Substitutions in a nanobody designed against a Sphingobacterium GIY-YIG protein

The starting design is a 122-residue nanobody modelled against a GIY-YIG domain-containing protein from Sphingobacterium, with all three of its CDR loops at the interface.

Target sequence: MKHSVYIITDSNRAYLEVGYCTDITNRLHEIKNSATILFGKATKLSNIVYIANFQTQNEAKQRQQELQQFTRMQRERIIRMKNPNWLNLVPLTSPIETKKVVVYA

Starting nanobody: QVQLVESGGGSVQAGGSLRLSCAASGSTFSSSFVGWYRQAPGKQRELVAAISFDGTTRYADFVKGRFTISRDNAKNTVYLQMNSLKPEDTAVYYCKAFPLFLSSPGDKGSYWGQGTQVTVSS

Predicted structure:
Amino acid sequence: MKHSVYIITDSNRAYLEVGYCTDITNRLHEIKNSATILFGKATKLSNIVYIANFQTQNEAKQRQQELQQFTRMQRERIIRMKNPNWLNLVPLTSPIETKKVVVYA
Amino acid sequence: QVQLVESGGGSVQAGGSLRLSCAASGSTFSSSFVGWYRQAPGKQRELVAAISFDGTTRYADFVKGRFTISRDNAKNTVYLQMNSLKPEDTAVYYCKAFPLFLSSPGDKGSYWGQGTQVTVSS
Repeated sequence: MKHSVYIITDSNRAYLEVGYCTDITNRLHEIKNSATILFGKATKLSNIVYIANFQTQNEAKQRQQELQQFTRMQRERIIRMKNPNWLNLVPLTSPIETKKVVVYA
Repeated sequence: QVQLVESGGGSVQAGGSLRLSCAASGSTFSSSFVGWYRQAPGKQRELVAAISFDGTTRYADFVKGRFTISRDNAKNTVYLQMNSLKPEDTAVYYCKAFPLFLSSPGDKGSYWGQGTQVTVSS
């Protein structure tokens, strides 16, 4: 099982949010789908600009806790070290169904 | 594990007000999308209001300015202030959270509360 710690951002880099998952592609689909269902529009948080993978949950939790304590400047530094151009490291290639407001259960 | 607890439901006469609360444990609402839903007997569950981590809100058309969703991140709670209640607002009200940050491999992508009954009599 792959344990991933990531930083997700918006196009203006106003938010640098640290997250954890075991399937980054599926997680990104979940975030985008939930925003579309709830607000009728794409979420601002769409770009994965940092990702680190671990074989154990304990390693990932330690890294997640470390990054969560980082200041914005510290988060920007680790992004620039591995991703100096701030590219989206996990572009979605799967289709996403176009949504209308629907009843959820 | 994340748990959501709704409170504030009850019975009220038409024209009255209620304030629903949804408190989270095991995760924070500061980085979550949160929605209030309702389900009347024999009807499908429908969205009432939603709030994003950045404060963006959305309301169903039937709300017509009567309800206000808000969040208090310090209390890890999302509220639904319901004013000018009508008998057709009678339903079980549920909150649903989509936390942006999962805390373990077994975490689901979203969570429902157990619901709180709202009854509006004429």

Numbering runs sequentially along each chain and follows no antibody scheme. The nanobody's CDR1 and CDR2 gather around Leu38 and Phe39 on a target helix, and CDR2 also reaches the target's loop residues Tyr15, Lys44 and Leu45. CDR3 lies across the target's helical Arg27 to Ser34 and its strand residues Tyr6, Glu17, Gly19 and Tyr20.

Every structure and outcome here comes from computation, not measurement. Each step makes substitutions in the best design so far and is compared with it.

Step 1 is F53P/L102V. Phe53 in CDR2 rests on the target's Tyr15 and Leu45, and Leu102 in CDR3 on target Arg27. The pair is predicted to impair binding, and no reliable pose emerges. Proline removes an aromatic ring and constrains the backbone, a plausible cost, though the two effects cannot be separated.

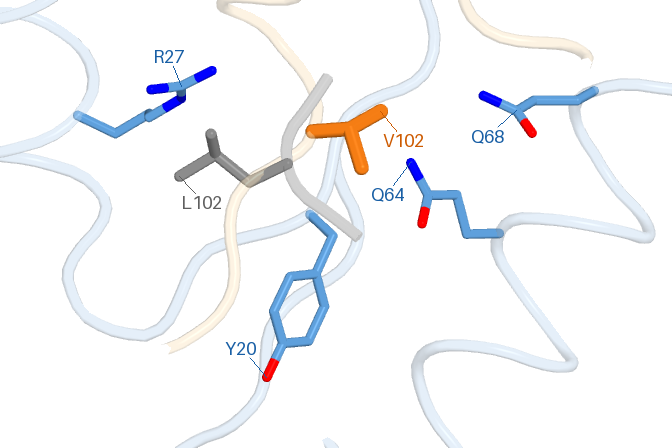
L102V near target Tyr20, Arg27 and Gln64, with the old side chain gray, the new one orange and target residues blue. These views use one predicted model apiece and draw its polar contacts as dashes; the description keeps to bonds found in a majority of the models.

Step 2 is R58D/F101R. Arg58 in CDR2 lies against target Phe39 and hydrogen-bonds to the backbone of target Leu38, while Phe101 in CDR3 covers target Glu17 and Gly19. This variant is expected to be a much weaker binder and cannot be placed with confidence. Aspartate cannot donate a hydrogen bond as arginine does, and arginine may cover the strand less well than a flat ring.

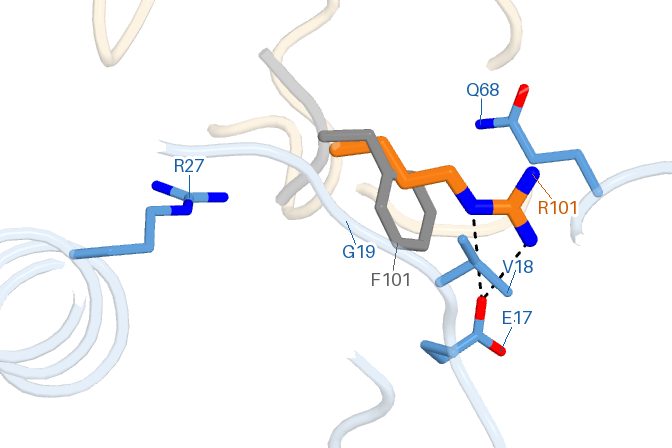
F101R beside target Glu17, Val18 and Gly19.

Step 3, D54L/R58K, changes Arg58 along with Asp54, a CDR2 residue that touches target Tyr15 and forms a salt bridge with target Lys44. The result is a poorer predicted binder whose pose is uncertain. Lysine preserves the charge at 58, but leucine cannot keep the salt bridge, which may explain the loss.

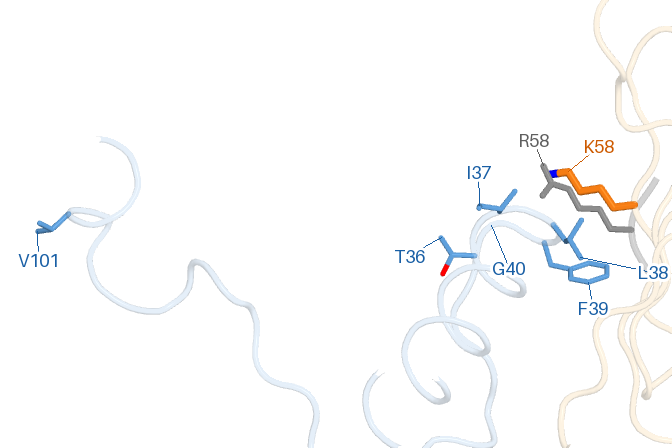
R58K near target Leu38 and Phe39.

Step 4 is F98N/L100Q, both in CDR3. Phe98 spans the target's Arg27, Glu30, Ile31 and Ser34. Leu100 also meets that Ile31, and its backbone hydrogen-bonds to target Tyr6 and Arg27. The change is computed to be highly unfavorable, leaving no dependable pose. Two polar amides probably make a poor cover for the isoleucine.

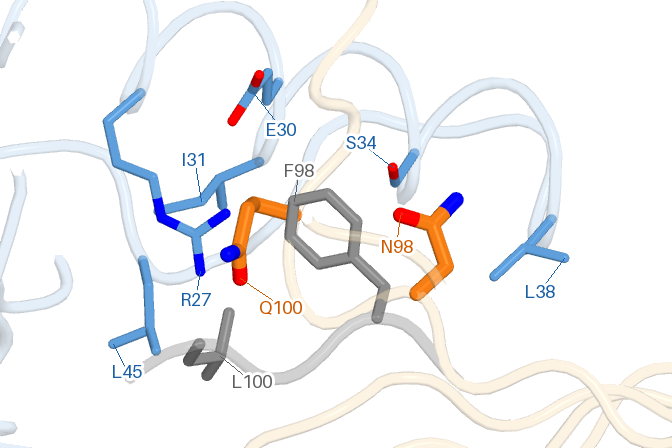
L100Q and F98N, laid onto the earlier design's pose, near target Arg27, Ile31 and Leu45.

Step 5, F53I/D54F/F98N, alters the two CDR2 residues facing target Tyr15 and the CDR3 ring on the target helix. It is predicted to weaken binding greatly, and the placement is unresolved. Two existing rings and a salt bridge go at once, and the new phenylalanine apparently cannot compensate.

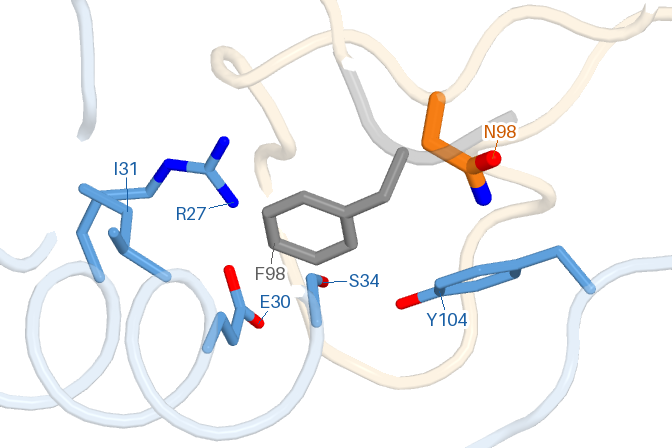
F98N beside target Arg27, Glu30, Ile31 and Ser34.

Step 6 is F33M/R58K. Phe33 in CDR1 nestles among the target's Ser34, Ala35, Leu38 and Phe39, the last two shared with the nanobody's Arg58. Predicted binding is essentially unchanged, so the starting design stays. Met33 keeps all but the Leu38 contact, and Lys58 still touches Phe39 without the hydrogen bond. New contacts from Phe98 to target Leu38 and Leu100 to target Glu17 may offset these losses. Since lysine is tolerated here, D54L becomes the likelier cause in step 3.

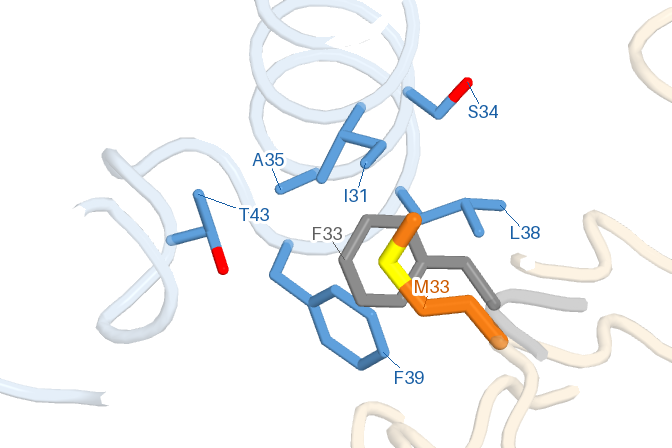
F33M among target Ser34, Ala35, Leu38 and Phe39.

Step 7 is R58D/F101P/P105G. Besides Arg58 and Phe101, it replaces Pro105 in CDR3, which sits against target Tyr20, Thr22 and Gln57. The variant is a far poorer predicted binder, with no trustworthy pose. Moving a proline and adding a flexible glycine could reshape CDR3, on top of losing a ring and reversing a charge.

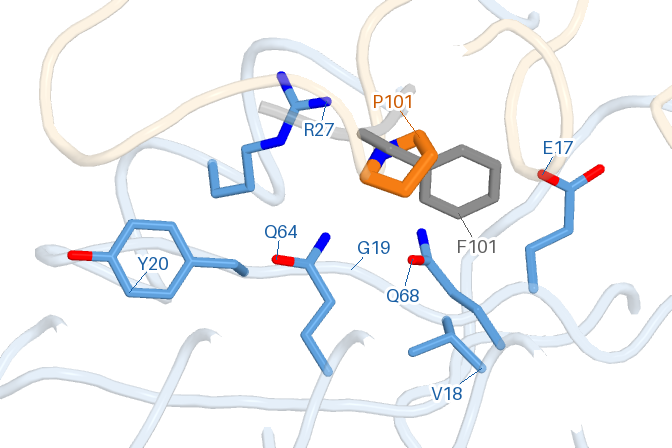
F101P near target Glu17, Gly19 and Tyr20.

Step 8 makes one substitution, S52D, where a CDR2 serine lies against target Phe39. It is predicted to impair binding, and the model settles on no clear pose. A carboxylate beside a hydrophobic ring would likely shed water without gaining a partner.

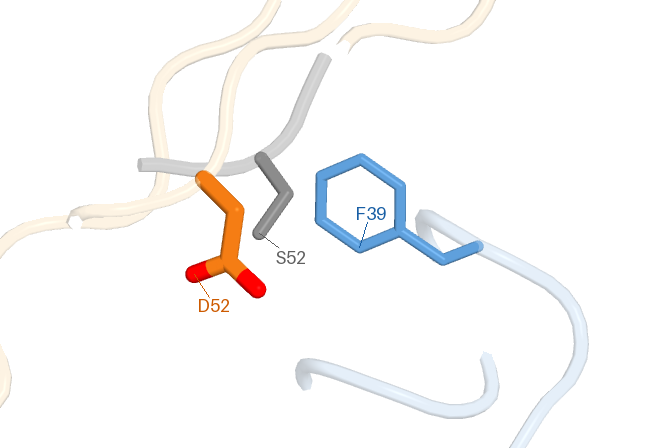
S52D next to target Phe39.

Step 9 is S52N/T56S/F98L. Ser52 contacts target Phe39, Thr56 in CDR2 only grazes target Phe39 and Lys41, and Phe98 covers the helix. A weaker binder is expected, again without a firm pose. Asparagine may crowd position 52, or leucine may cover less of the helix than the ring does.

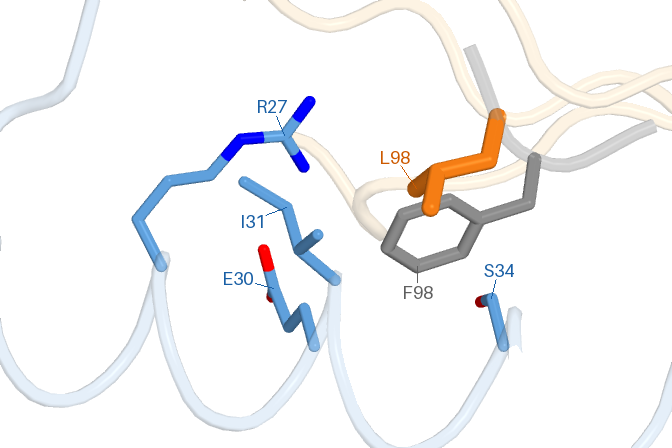
F98L facing target Arg27, Glu30, Ile31 and Ser34.

Step 10 is T56F/L102V/S104L. Thr56 is at the edge of target Phe39, Leu102 meets target Arg27, and Ser104 in CDR3 brushes target Tyr20 and Gln57. The combination is computed to be about neutral and is not kept. Phe56 now packs against target Phe39 and Lys41, and Phe98 and Phe101 gain contacts, but Val102 leaves Arg27 and Leu104 stays peripheral. More contact does not necessarily improve the prediction.

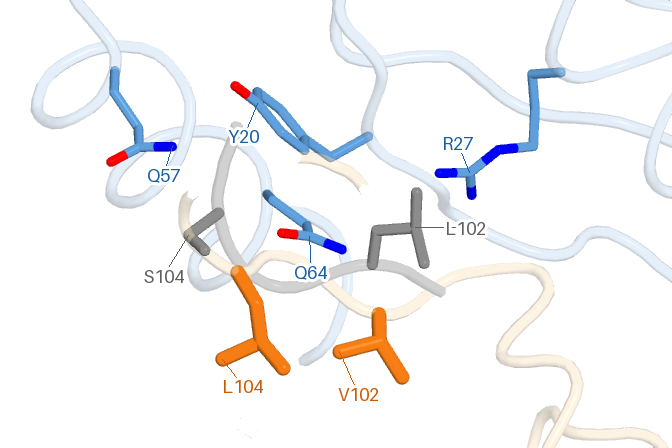
L102V and S104L near target Tyr20, Arg27, Gln57 and Gln64.

Step 11 is R58N/P99A. Arg58 hydrogen-bonds to the backbone of target Leu38, and the backbone of Pro99 in CDR3 to target Arg27. The pair is predicted to improve binding and becomes the best design so far. Both hydrogen bonds survive, and Asn58 and the framework's Leu47 now pack against target Leu38. The shorter amide may let the helix sit closer, though alanine could also help by relaxing CDR3.

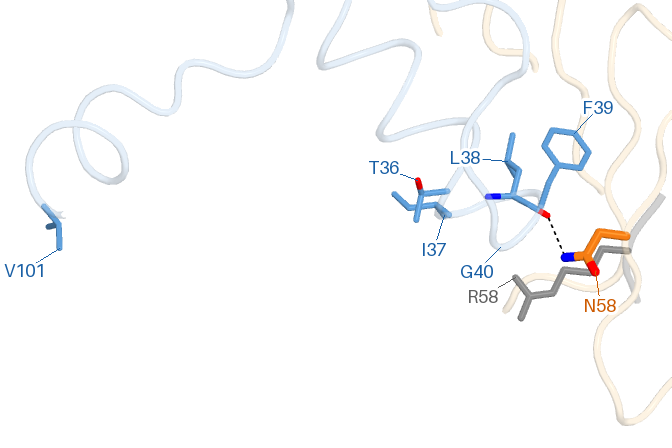
R58N beside target Leu38 and Phe39.

Step 12, F33G/F101L, replaces the ring by target Leu38 and Phe39 and the ring that now lies on target Val18 and Gly19. Binding is predicted to weaken sharply, and no convincing pose remains. Glycine probably leaves a cavity, while leucine offers the strand no flat face.

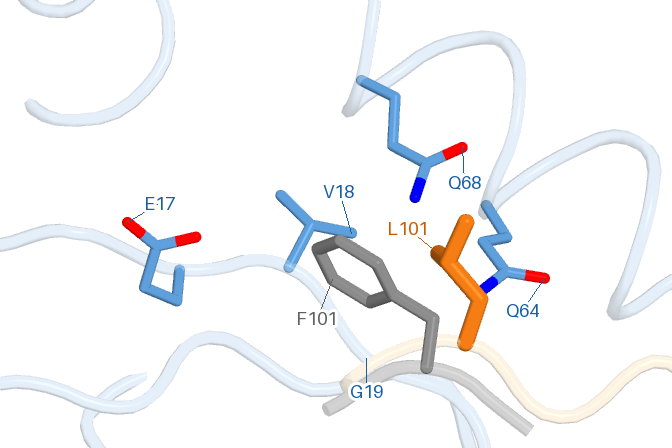
F101L near target Glu17, Val18 and Gly19.

Step 13 is S31F/L100Y/G109Y. Ser31 in CDR1 hydrogen-bonds to target Glu17, Leu100 touches target Ile31 and bonds through its backbone to target Tyr6 and Arg27, and Gly109 in CDR3 has no stable contact. This design is expected to be a stronger binder and is carried forward. The pose shifts: Tyr100 reaches target Ile31 and Leu45, while Tyr109 lies along the target's Arg27 to Ser34 and hydrogen-bonds to that serine. Phe31 finds no lasting partner, and Asp107 in CDR3 picks up target Cys21 and Thr22. The added aromatic surface may outweigh the backbone hydrogen bonds lost at 99 and 100, but no substitution can be credited alone.

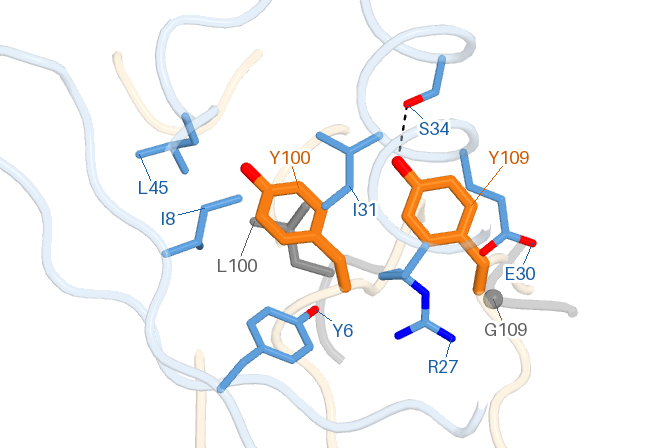
L100Y and G109Y near target Arg27, Ile31, Ser34 and Leu45.

Step 14 is F33I/T57S/F101I. Phe33 holds its helix patch and Thr57 in CDR2 skims target Phe39. Phe101 now touches target Glu17 and Leu45, with a backbone hydrogen bond to target Gln68. The set is computed to be unfavorable. Ile33 loses target Ala35, Ile101 retains only target Glu17, and Asp107 lets go of the target, although Pro105 regains contact. Branched side chains seem to fill these sites less well than rings.

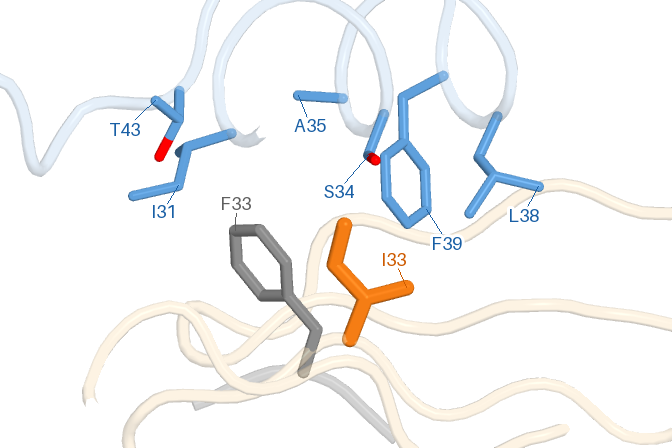
F33I among target Ser34, Ala35, Leu38 and Phe39.

Step 15 is L102V alone, at a leucine that now only brushes target Gln64. It is predicted to strengthen binding and is kept. Valine touches just as little, but Phe31 gains target Leu45, Tyr100 hydrogen-bonds to target Thr43, and Ala99 recovers its bond to target Arg27, while Asp107 loses its contacts. The benefit is probably indirect, through the way CDR3 settles. The same substitution brought no net gain in steps 1 and 10, with other partners and an earlier design.

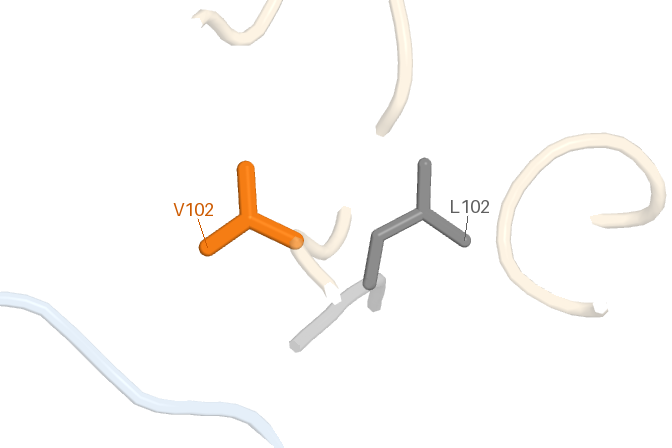
L102V, with no target residue close enough to be drawn.

Step 16 is I51Y/Y100E. Ile51 in CDR2 scarcely meets target Phe39. Tyr100 sits among the target's Ile8, Ile31 and Leu45, hydrogen-bonding to its Thr43 and Leu45 backbone. The outcome is a much poorer predicted binder with no secure pose. A charge in that hydrophobic pocket is a likely cause, though a bulky Tyr51 could also disturb CDR2.

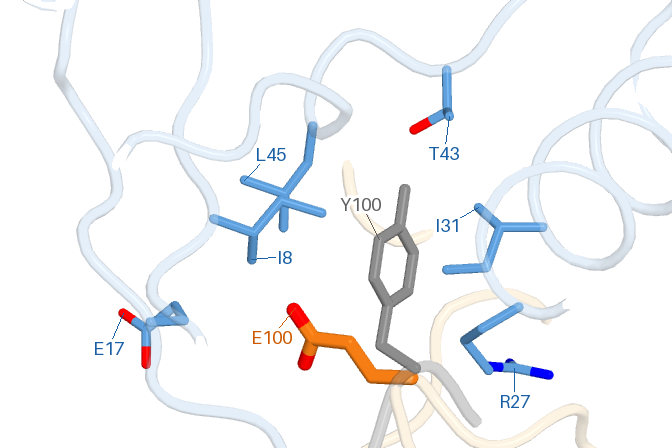
Y100E, laid onto the earlier design's pose, near target Ile8, Ile31, Thr43 and Leu45.

Step 17 is F33L, at the ring contacting target Ser34, Ala35, Leu38 and Phe39. It is predicted to impair binding severely. Leucine touches the same four residues, so the local contacts do not explain the drop. Elsewhere, Tyr100 loses its bond to the target's Leu45 backbone and Phe101 loses target Tyr6, while Val102 gains a backbone bond to target Gln64. The shape at 33 may influence how the whole nanobody seats.

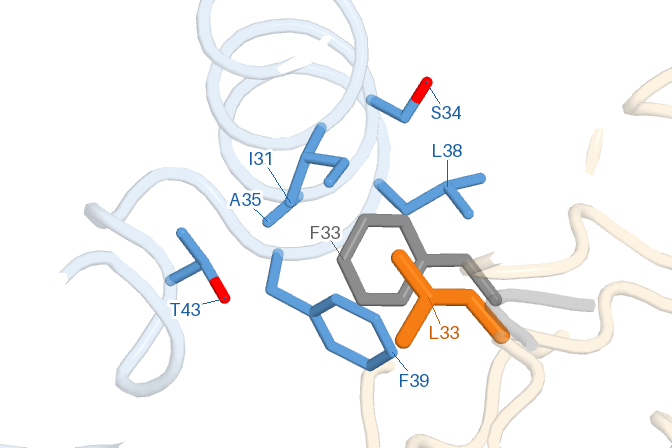
F33L among target Ser34, Ala35, Leu38 and Phe39.

The best design overall comes from step 15 and carries S31F/R58N/P99A/L100Y/L102V/G109Y. It has a confidently modelled interface and is expected to be a much stronger binder than the start.

Final nanobody: QVQLVESGGGSVQAGGSLRLSCAASGSTFSFSFVGWYRQAPGKQRELVAAISFDGTTNYADFVKGRFTISRDNAKNTVYLQMNSLKPEDTAVYYCKAFAYFVSSPGDKYSYWGQGTQVTVSS

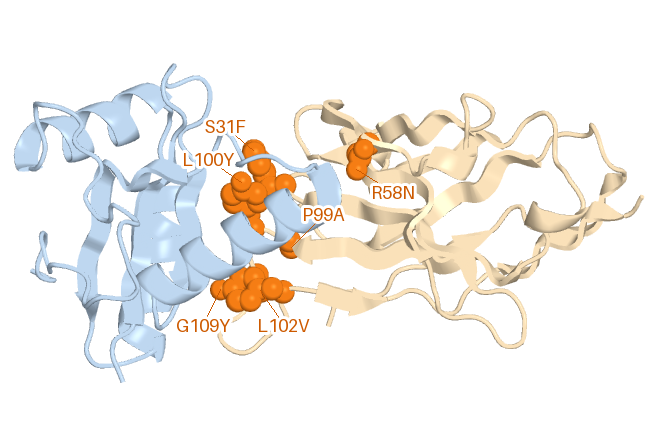
The final complex, with the target pale blue, the nanobody pale orange and the side chains that differ from the start as orange spheres.

Against this target, the predictions favor aromatic side chains supported by a few hydrogen bonds. Around the target's Leu38 and Phe39, they favor phenylalanine at nanobody position 33, a small uncharged residue at 52 and a hydrogen-bond donor such as asparagine at 58. In CDR3, Phe98 covers the helix, Tyr100 fills the target pocket of Ile8, Ile31 and Leu45, and Phe101 lies on the strands. Tyr109 ends up against target Arg27, hydrogen-bonded to the backbone of target Tyr20. Phe31 and Phe53 cover the target's Tyr15 and Leu45, and valine at 102 appears to help indirectly.

The predictions disfavor aspartate at 52 and leucine at 33. Judging from combined substitutions only, they also argue against aspartate at 58, glutamine or glutamate at 100, and giving up Asp54 or the rings at 53, 98 and 101.